# Reshaping a nanobody against an anti-sigma factor antagonist

The target was an anti-sigma factor antagonist from Cellulomonas.

Target sequence: MPDVGGVGHTHPMDGRRGSQGRLDVHAEGPVLRVVLVGAVDLVVRERDAPALWRALEAPAVRDVEVDASGVTFLDSMGLSVLVRLARDAAERGVALRMAAVSPRVADLLEQTGVGDWMATLADAR

Starting nanobody sequence: DVQLVESGGGLVQPGGSLRLSCAASGFTFSSYNMGWFRQAPGKEREFIGAILPGDGITFYAVSEWGRFTISRDNSKNTLYLQMNSLRPEDTAVYYCAAAGIFGGPRPERYDYWGQGTLVTVSS

Here is the predicted structure of the unmutated complex.
């Protein structure tokens, strides 16, 4: 869903925003390392997040570490990836940590209350 | 005009279940983030959970883990809250809310609110 003040708006896909974003997943034993870079939006969610959902299902996974220090832009579609990741990890008893965040991600997590919500998931363990 | 109208509140015994509905009009329901909140007498409004548009990702306050389910039916412009295993401390006025951008757990981020429906859980 578009979140920037309109419904049904198409968003630019021609690369005129700074760096193109990506989400990478690296399985390192019981740790999934999730790296977010650049503009994390609907394109990243549709293209890259499916591999994350599949990786999280592996029974060996005990921890997820998120490195979002390279994120330059994050909208509601990109944020929904973090929300789902946190929810699904908590449901599976998998610990989640935001190991690093850019100022843009930190601001959005604070403004939305998602950061506090994620902290409550960790405390409920 | 935007309207959110909650219904389905009432008196229920502890351990019971109740399904709340929120009928929406005056905006493009399918593109809005929807949330449920509640307010018990003398307390601040408390986040229950939210459902995102599109994929319909739901997330909940930890205190409600496993007991409450949020769903939406975009064809009927209706948001639902299924509440199971109700306890006396669930007694509150329940509100639905809508946000054009990500709303999340913070009530101040929601643009529109219903009037509320009272749920009383009492033996």
């Amino acid at each position: 869903m578009p979140d920037v003040g309109g419904v049904g708006h198409t968003h630019p896909m021609d690369g005129r925003r700074g760096s193109q974003g990506r989400l990478d997943v690296h399985a390192e034993g019981p740790v999934l390392r999730v790296v977010l870079v650049g503009a994390v939006d609907l394109v990243v969610r549709e293209r890259d997040a499916p591999a994350l959902w599949r990786a999280l299902e592996a029974p060996a996974v005990r921890d997820v570490e998120v490195d979002a220090s390279g994120v330059t832009f994050l909208d509601s579609m990109g944020l929904s990836v973090l929300v789902r990741l946190a929810r699904d990890a908590a449901e599976r008893g998998v610990a989640l940590r935001m190991a690093a965040v850019s100022p843009r991600v930190a601001d959005l997590l604070e403004q939305t209350g998602v950061g506090d919500w994620m902290a409550t998931l960790a405390d409920a363990r | 005009d935007v309207q959110l109208v909650e219904s389905g509140g009432g008196l229920v015994q502890p351990g019971g279940s109740l399904r709340l509905s929120c009928a929406a009009s005056g905006f493009t329901f399918s593109s809005y983030n929807m949330g449920w909140f509640r307010q018990a007498p003398g307390k601040e409004r408390e986040f229950i959970g939210a459902i995102l548009p599109g994929d319909g990702i739901t997330f909940y306050a930890v205190s409600e883990w496993g007991r409450f389910t949020i769903s939406r039916d975009n064809s009927k412009n209706t948001l639902y809250l299924q509440m199971n295993s109700l306890r006396p401390e669930d007694t509150a006025v329940y509100y639905c809310a809508a946000a054009g951008i990500f709303g999340g757990p913070r009530p101040e981020r929601y643009d529109y609110w219903g009037q509320g429906t009272l749920v009383t859980v009492s033996s």

The structures and binding effects described here, however plausible, were computed rather than measured.

## CDR1 and the neighboring loops

In simulations of the complex, the Tyr32Phe design (numbered sequentially along the chain) bound about as favorably as its parent, the starting nanobody. Neither ring made steady target contact from this CDR1 position, which may explain why the hydroxyl was dispensable. Binder Pro105 gained a contact with target Trp117, but the substitution was not kept.

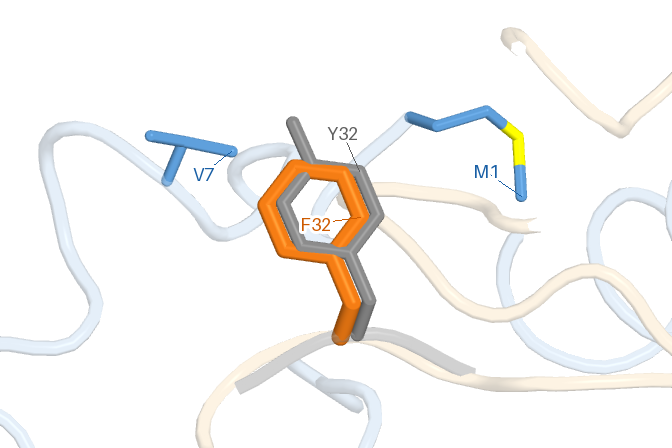
Tyr32Phe, with the old side chain in gray, the new one in orange, and target Met1 and Val7 in blue. The close-ups each come from a single predicted structure, whose polar contacts are dashed; a bond that most other predictions lack is treated as absent in the text.

In predicted binding, Phe59Val with Arg106His was a large step backward. In the parent, CDR2's Phe59 lay against target Val83 and Trp117. CDR3's Arg106 formed salt bridges with target Glu110 and Asp116 and hydrogen bonds to the backbone of Glu110 and Gln111. The variant could not be placed reliably, and this design alone could not apportion the blame.

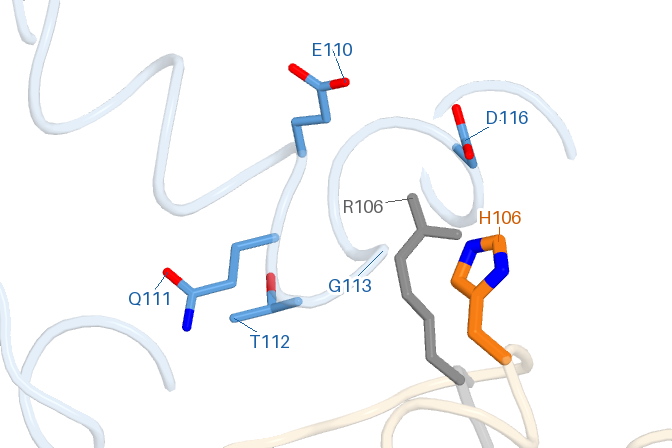
Arg106His, with target Glu110, Gln111, Thr112, Gly113 and Asp116.

With Asp55Asn and Phe102Ile, recognition of the target was expected to deteriorate sharply. CDR2's Asp55 had only grazed target Arg45, whereas CDR3's Phe102 had nestled among target Ser76, Leu79, Val83, Thr112 and Val114. No dependable binding mode emerged. Isoleucine may have filled that largely nonpolar patch poorly, though the lost charge could also have mattered.

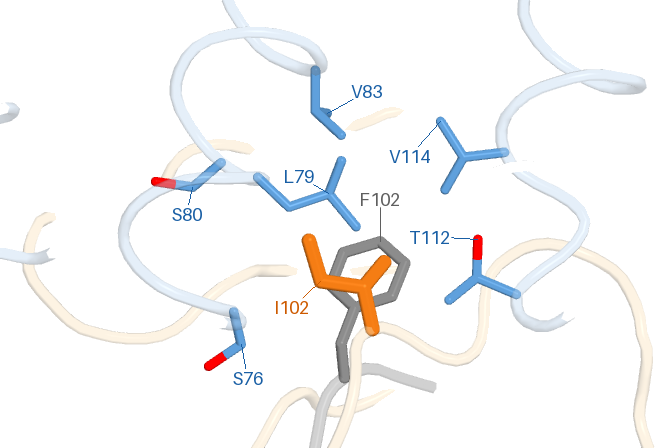
Phe102Ile, with target Ser76, Leu79, Val83, Thr112 and Val114.

The Ser31Asn design was modelled to bind about as well as the parent. Neither small polar side chain engaged the target steadily, again suggesting that CDR1 contributed little. Serine was retained.

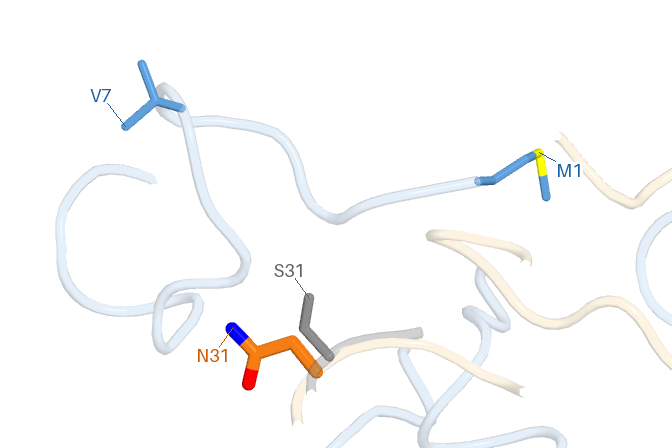
Ser31Asn, with target Met1 and Val7.

## The end of CDR2

Phe59Val alone was a major setback for computed binding. With the ring that had rested on target Val83 and Trp117 gone, the nanobody found no convincing placement. Valine is also hydrophobic, so the site probably required phenylalanine's reach or flat face. This substitution could account for the earlier paired loss, leaving the effect of Arg106His unknown.

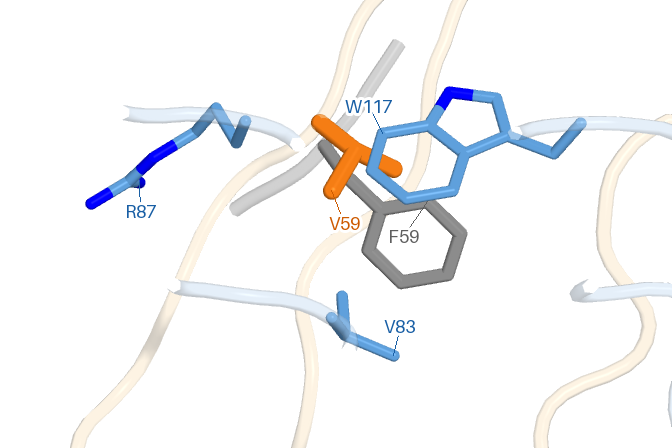
Phe59Val, with target Val83, Arg87 and Trp117.

Thr58Ile was predicted to weaken recognition severely. Binder Thr58 had made a backbone hydrogen bond to target Arg87. The variant sat differently, with Ile58 against target Arg97 and its backbone bonded to that of target Met98. These contacts did not explain why exchanging a hydroxyl for extra nonpolar bulk moved the nanobody.

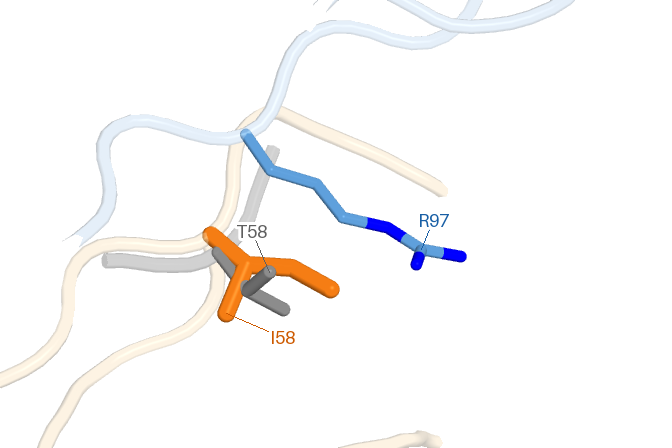
Thr58Ile, with target Arg97 and the old binder laid onto the new pose.

## Along CDR3

In simulations, the Pro105Asn design bound far less favorably than the parent, still the starting nanobody. Binder Pro105 had rested on Gly113, in a target loop between helical stretches, and the variant yielded no trustworthy complex. A polar amide may have suited this spot poorly compared with proline's nonpolar ring.

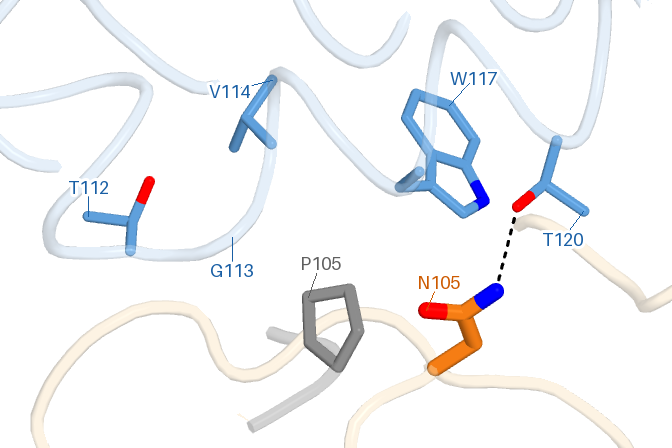
Pro105Asn, with target Thr112, Gly113, Val114, Trp117 and Thr120.

In terms of predicted binding, Ala99Thr was an improvement, and this design became the parent. Neither alanine nor threonine touched the target steadily, so contacts did not explain the gain. An indirect effect on the shape of CDR3 was one possibility.

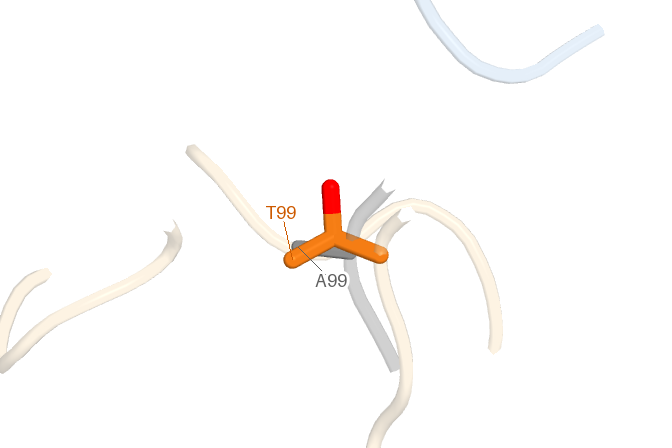
Ala99Thr, with no target residue close enough to be drawn.

Adding Pro105Ile was expected to improve recognition, and it too was carried forward. Isoleucine kept proline's contact with target Gly113, reached target Trp117 and formed a backbone-to-backbone hydrogen bond with target Thr112. Unlike proline, it has a backbone NH to donate. That bond and a well-fitting branched side chain plausibly outweighed the loss of binder Arg106's hydrogen bond to target Gln111.

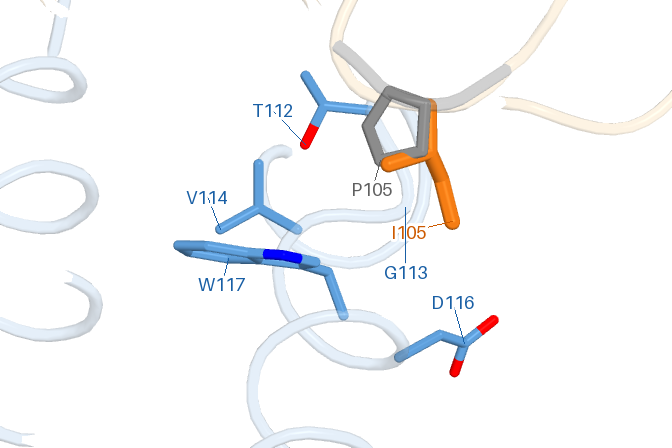
Pro105Ile, with target Thr112, Gly113, Val114, Asp116 and Trp117.

The design combining Arg106Lys and Arg109Gln bound far less favorably in simulations than this new parent. Lys106 preserved arginine's bonds to target Glu110 but lost the salt bridge to target Asp116, perhaps because an amine spans less than a guanidinium group. Gln109 kept the contact with target Thr112 and added target Gln111, but carried no charge. Either change could have contributed.

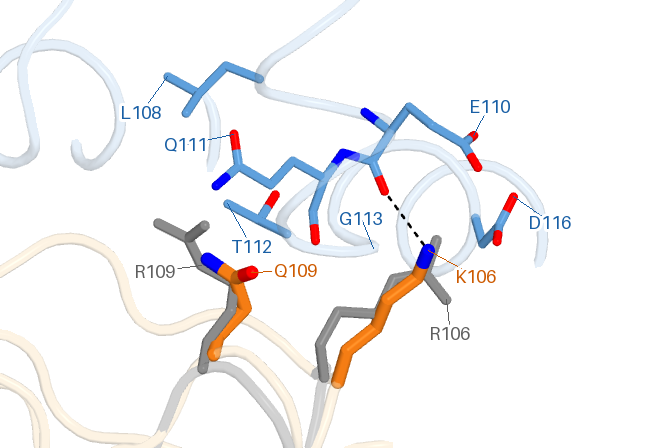
Arg106Lys and Arg109Gln, with target Glu110, Gln111, Thr112 and Asp116.

Arg109Gln by itself was a step backward in computed binding. The shorter, neutral side chain leaned on target Gln111 instead of Thr112, suggesting that arginine's length or charge was useful. The loss was milder than for the pair, so Lys106 had probably added a cost in that setting.

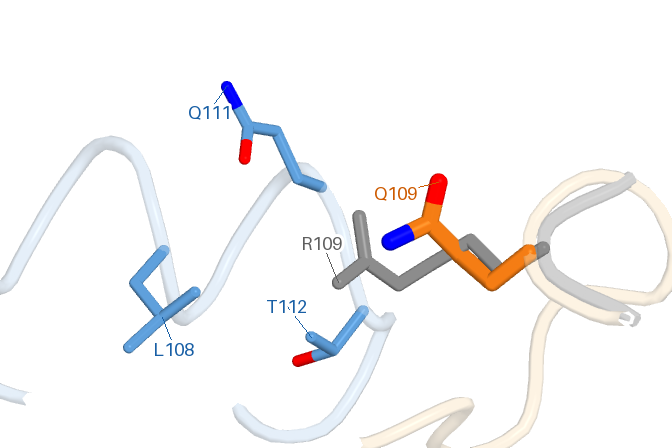
Arg109Gln, with target Leu108, Gln111 and Thr112.

With Phe102Tyr and Arg106Lys, recognition was predicted to deteriorate. Tyr102 left phenylalanine's largely nonpolar patch for target Gln111, while Lys106 merely brushed target Asp116. The nanobody shifted: its Asp55 and Ile57 parted from target Arg45 and Arg84, respectively, and both met target Ser76. The cost of burying a hydroxyl might have driven this, but the tyrosine was never tested alone.

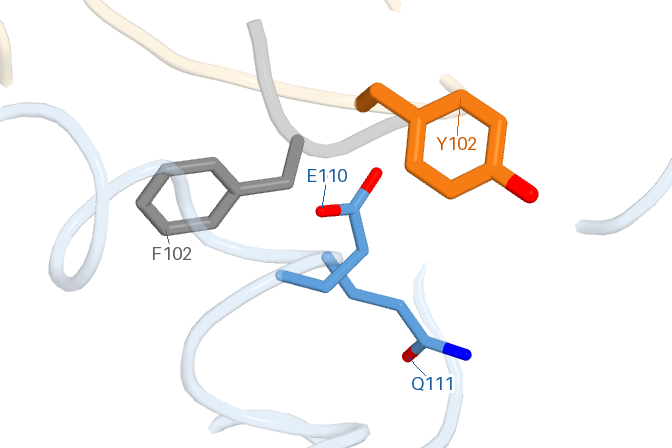
Phe102Tyr, with target Glu110 and Gln111 and the old binder laid onto the new pose.

In the modelled complex, the Gly104Ser design bound much less favorably than the parent. Glycine had scarcely met target Thr112, whereas serine pressed against it and hydrogen-bonded to its backbone. However, binder Phe102 traded target Val83 and Val114 for Asp75 and Leu108, and binder Arg109 lost target Thr112. The loop probably depended on glycine's small size or flexibility to seat those neighbors.

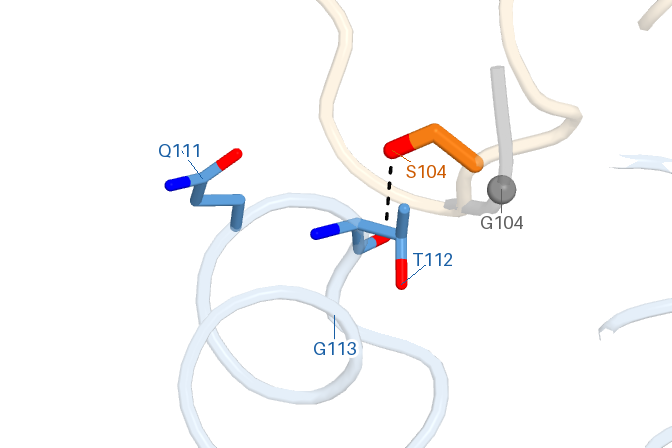
Gly104Ser, with target Gln111, Thr112 and Gly113.

Ile105Met was a large loss in predicted binding. Methionine retained isoleucine's contacts and even added target Val114, so the contacts offered no explanation. A long, flexible chain may have cost more to hold still than a compact, branched one.

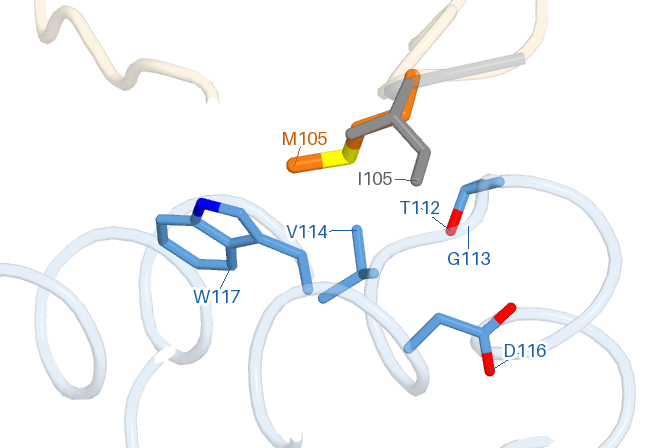
Ile105Met, with target Thr112, Gly113, Val114, Asp116 and Trp117.

## CDR2 and CDR3 against the target's helices

With Ile57Leu and Arg106Lys, recognition was expected to improve, and the pair entered the parent. In CDR2, Ile57 had touched target Arg84, while Leu57 also reached Ser80 and Val83 on that helix. Lys106 stayed against target Thr112 and Gly113 but lacked arginine's salt bridges and hydrogen bond. Leucine, branching farther from the backbone, may have fitted well enough to compensate, although neither substitution was tested alone.

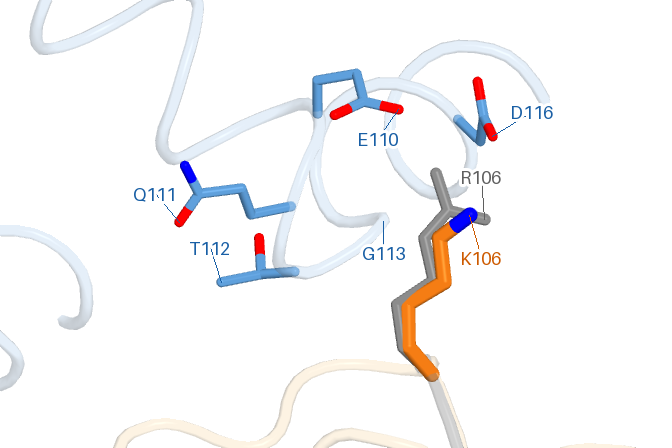
Arg106Lys, with target Glu110, Gln111, Thr112, Gly113 and Asp116.

In simulations, the design with Asp55Asn and Leu57Arg bound far less favorably than that parent and had no reliable placement. Binder Asp55 had formed a salt bridge with target Arg45, and binder Leu57 had lain beside target Arg84. Removing a negative charge and adding a positive one near these arginines plausibly caused repulsion, but the individual effects were not separated.

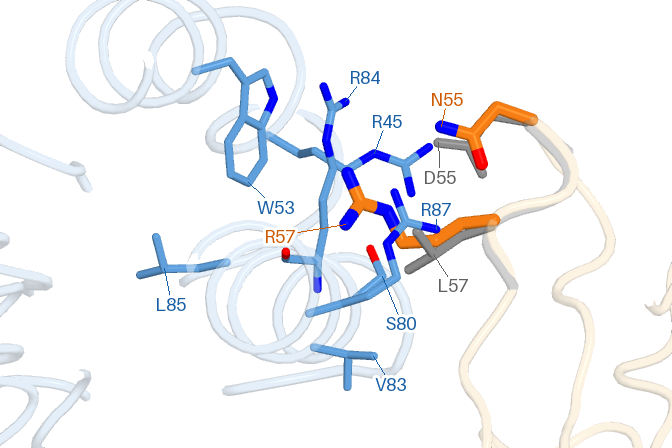
Leu57Arg and Asp55Asn laid onto the earlier design's pose, with target Arg45, Ser80, Val83, Arg84 and Arg87.

## The whole interface

The best design carried Ile57Leu, Ala99Thr, Pro105Ile and Arg106Lys. Its interface was modelled with confidence, and it was predicted to bind far better than the starting nanobody.

Final sequence: DVQLVESGGGLVQPGGSLRLSCAASGFTFSSYNMGWFRQAPGKEREFIGAILPGDGLTFYAVSEWGRFTISRDNSKNTLYLQMNSLRPEDTAVYYCAATGIFGGIKPERYDYWGQGTLVTVSS

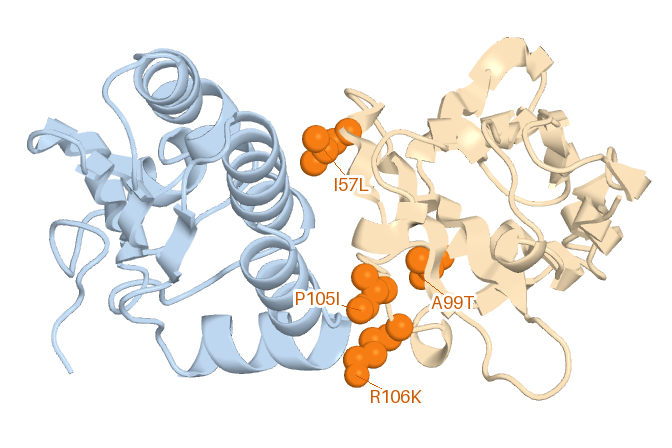
The final complex, with the target in pale blue, the binder in pale orange and the side chains that differ from the start as orange spheres.

The predictions favored closely fitting nonpolar side chains around target Val83 and Trp117: phenylalanine at binder positions 59 and 102, isoleucine at 105, and leucine at 57 when paired with lysine at 106. Around them, binder Asp55 complemented target Arg45, and binder Arg109 lay against target Gln111 and Thr112. Binder Thr58 and Tyr60 supplied backbone hydrogen bonds, while framework Val62 and Trp65, never varied, covered target Leu121. Within CDR3, glycine was preferred at 104 and threonine at 99, whereas the CDR1 substitutions made little difference.

The predictions argued against shrinking binder Phe59, enlarging Gly104, or placing isoleucine at 58, asparagine or methionine at 105, or glutamine at 109. On the weaker evidence of paired substitutions, they also disfavored replacing binder Phe102 or making CDR2 more positive where it faced the target's arginines.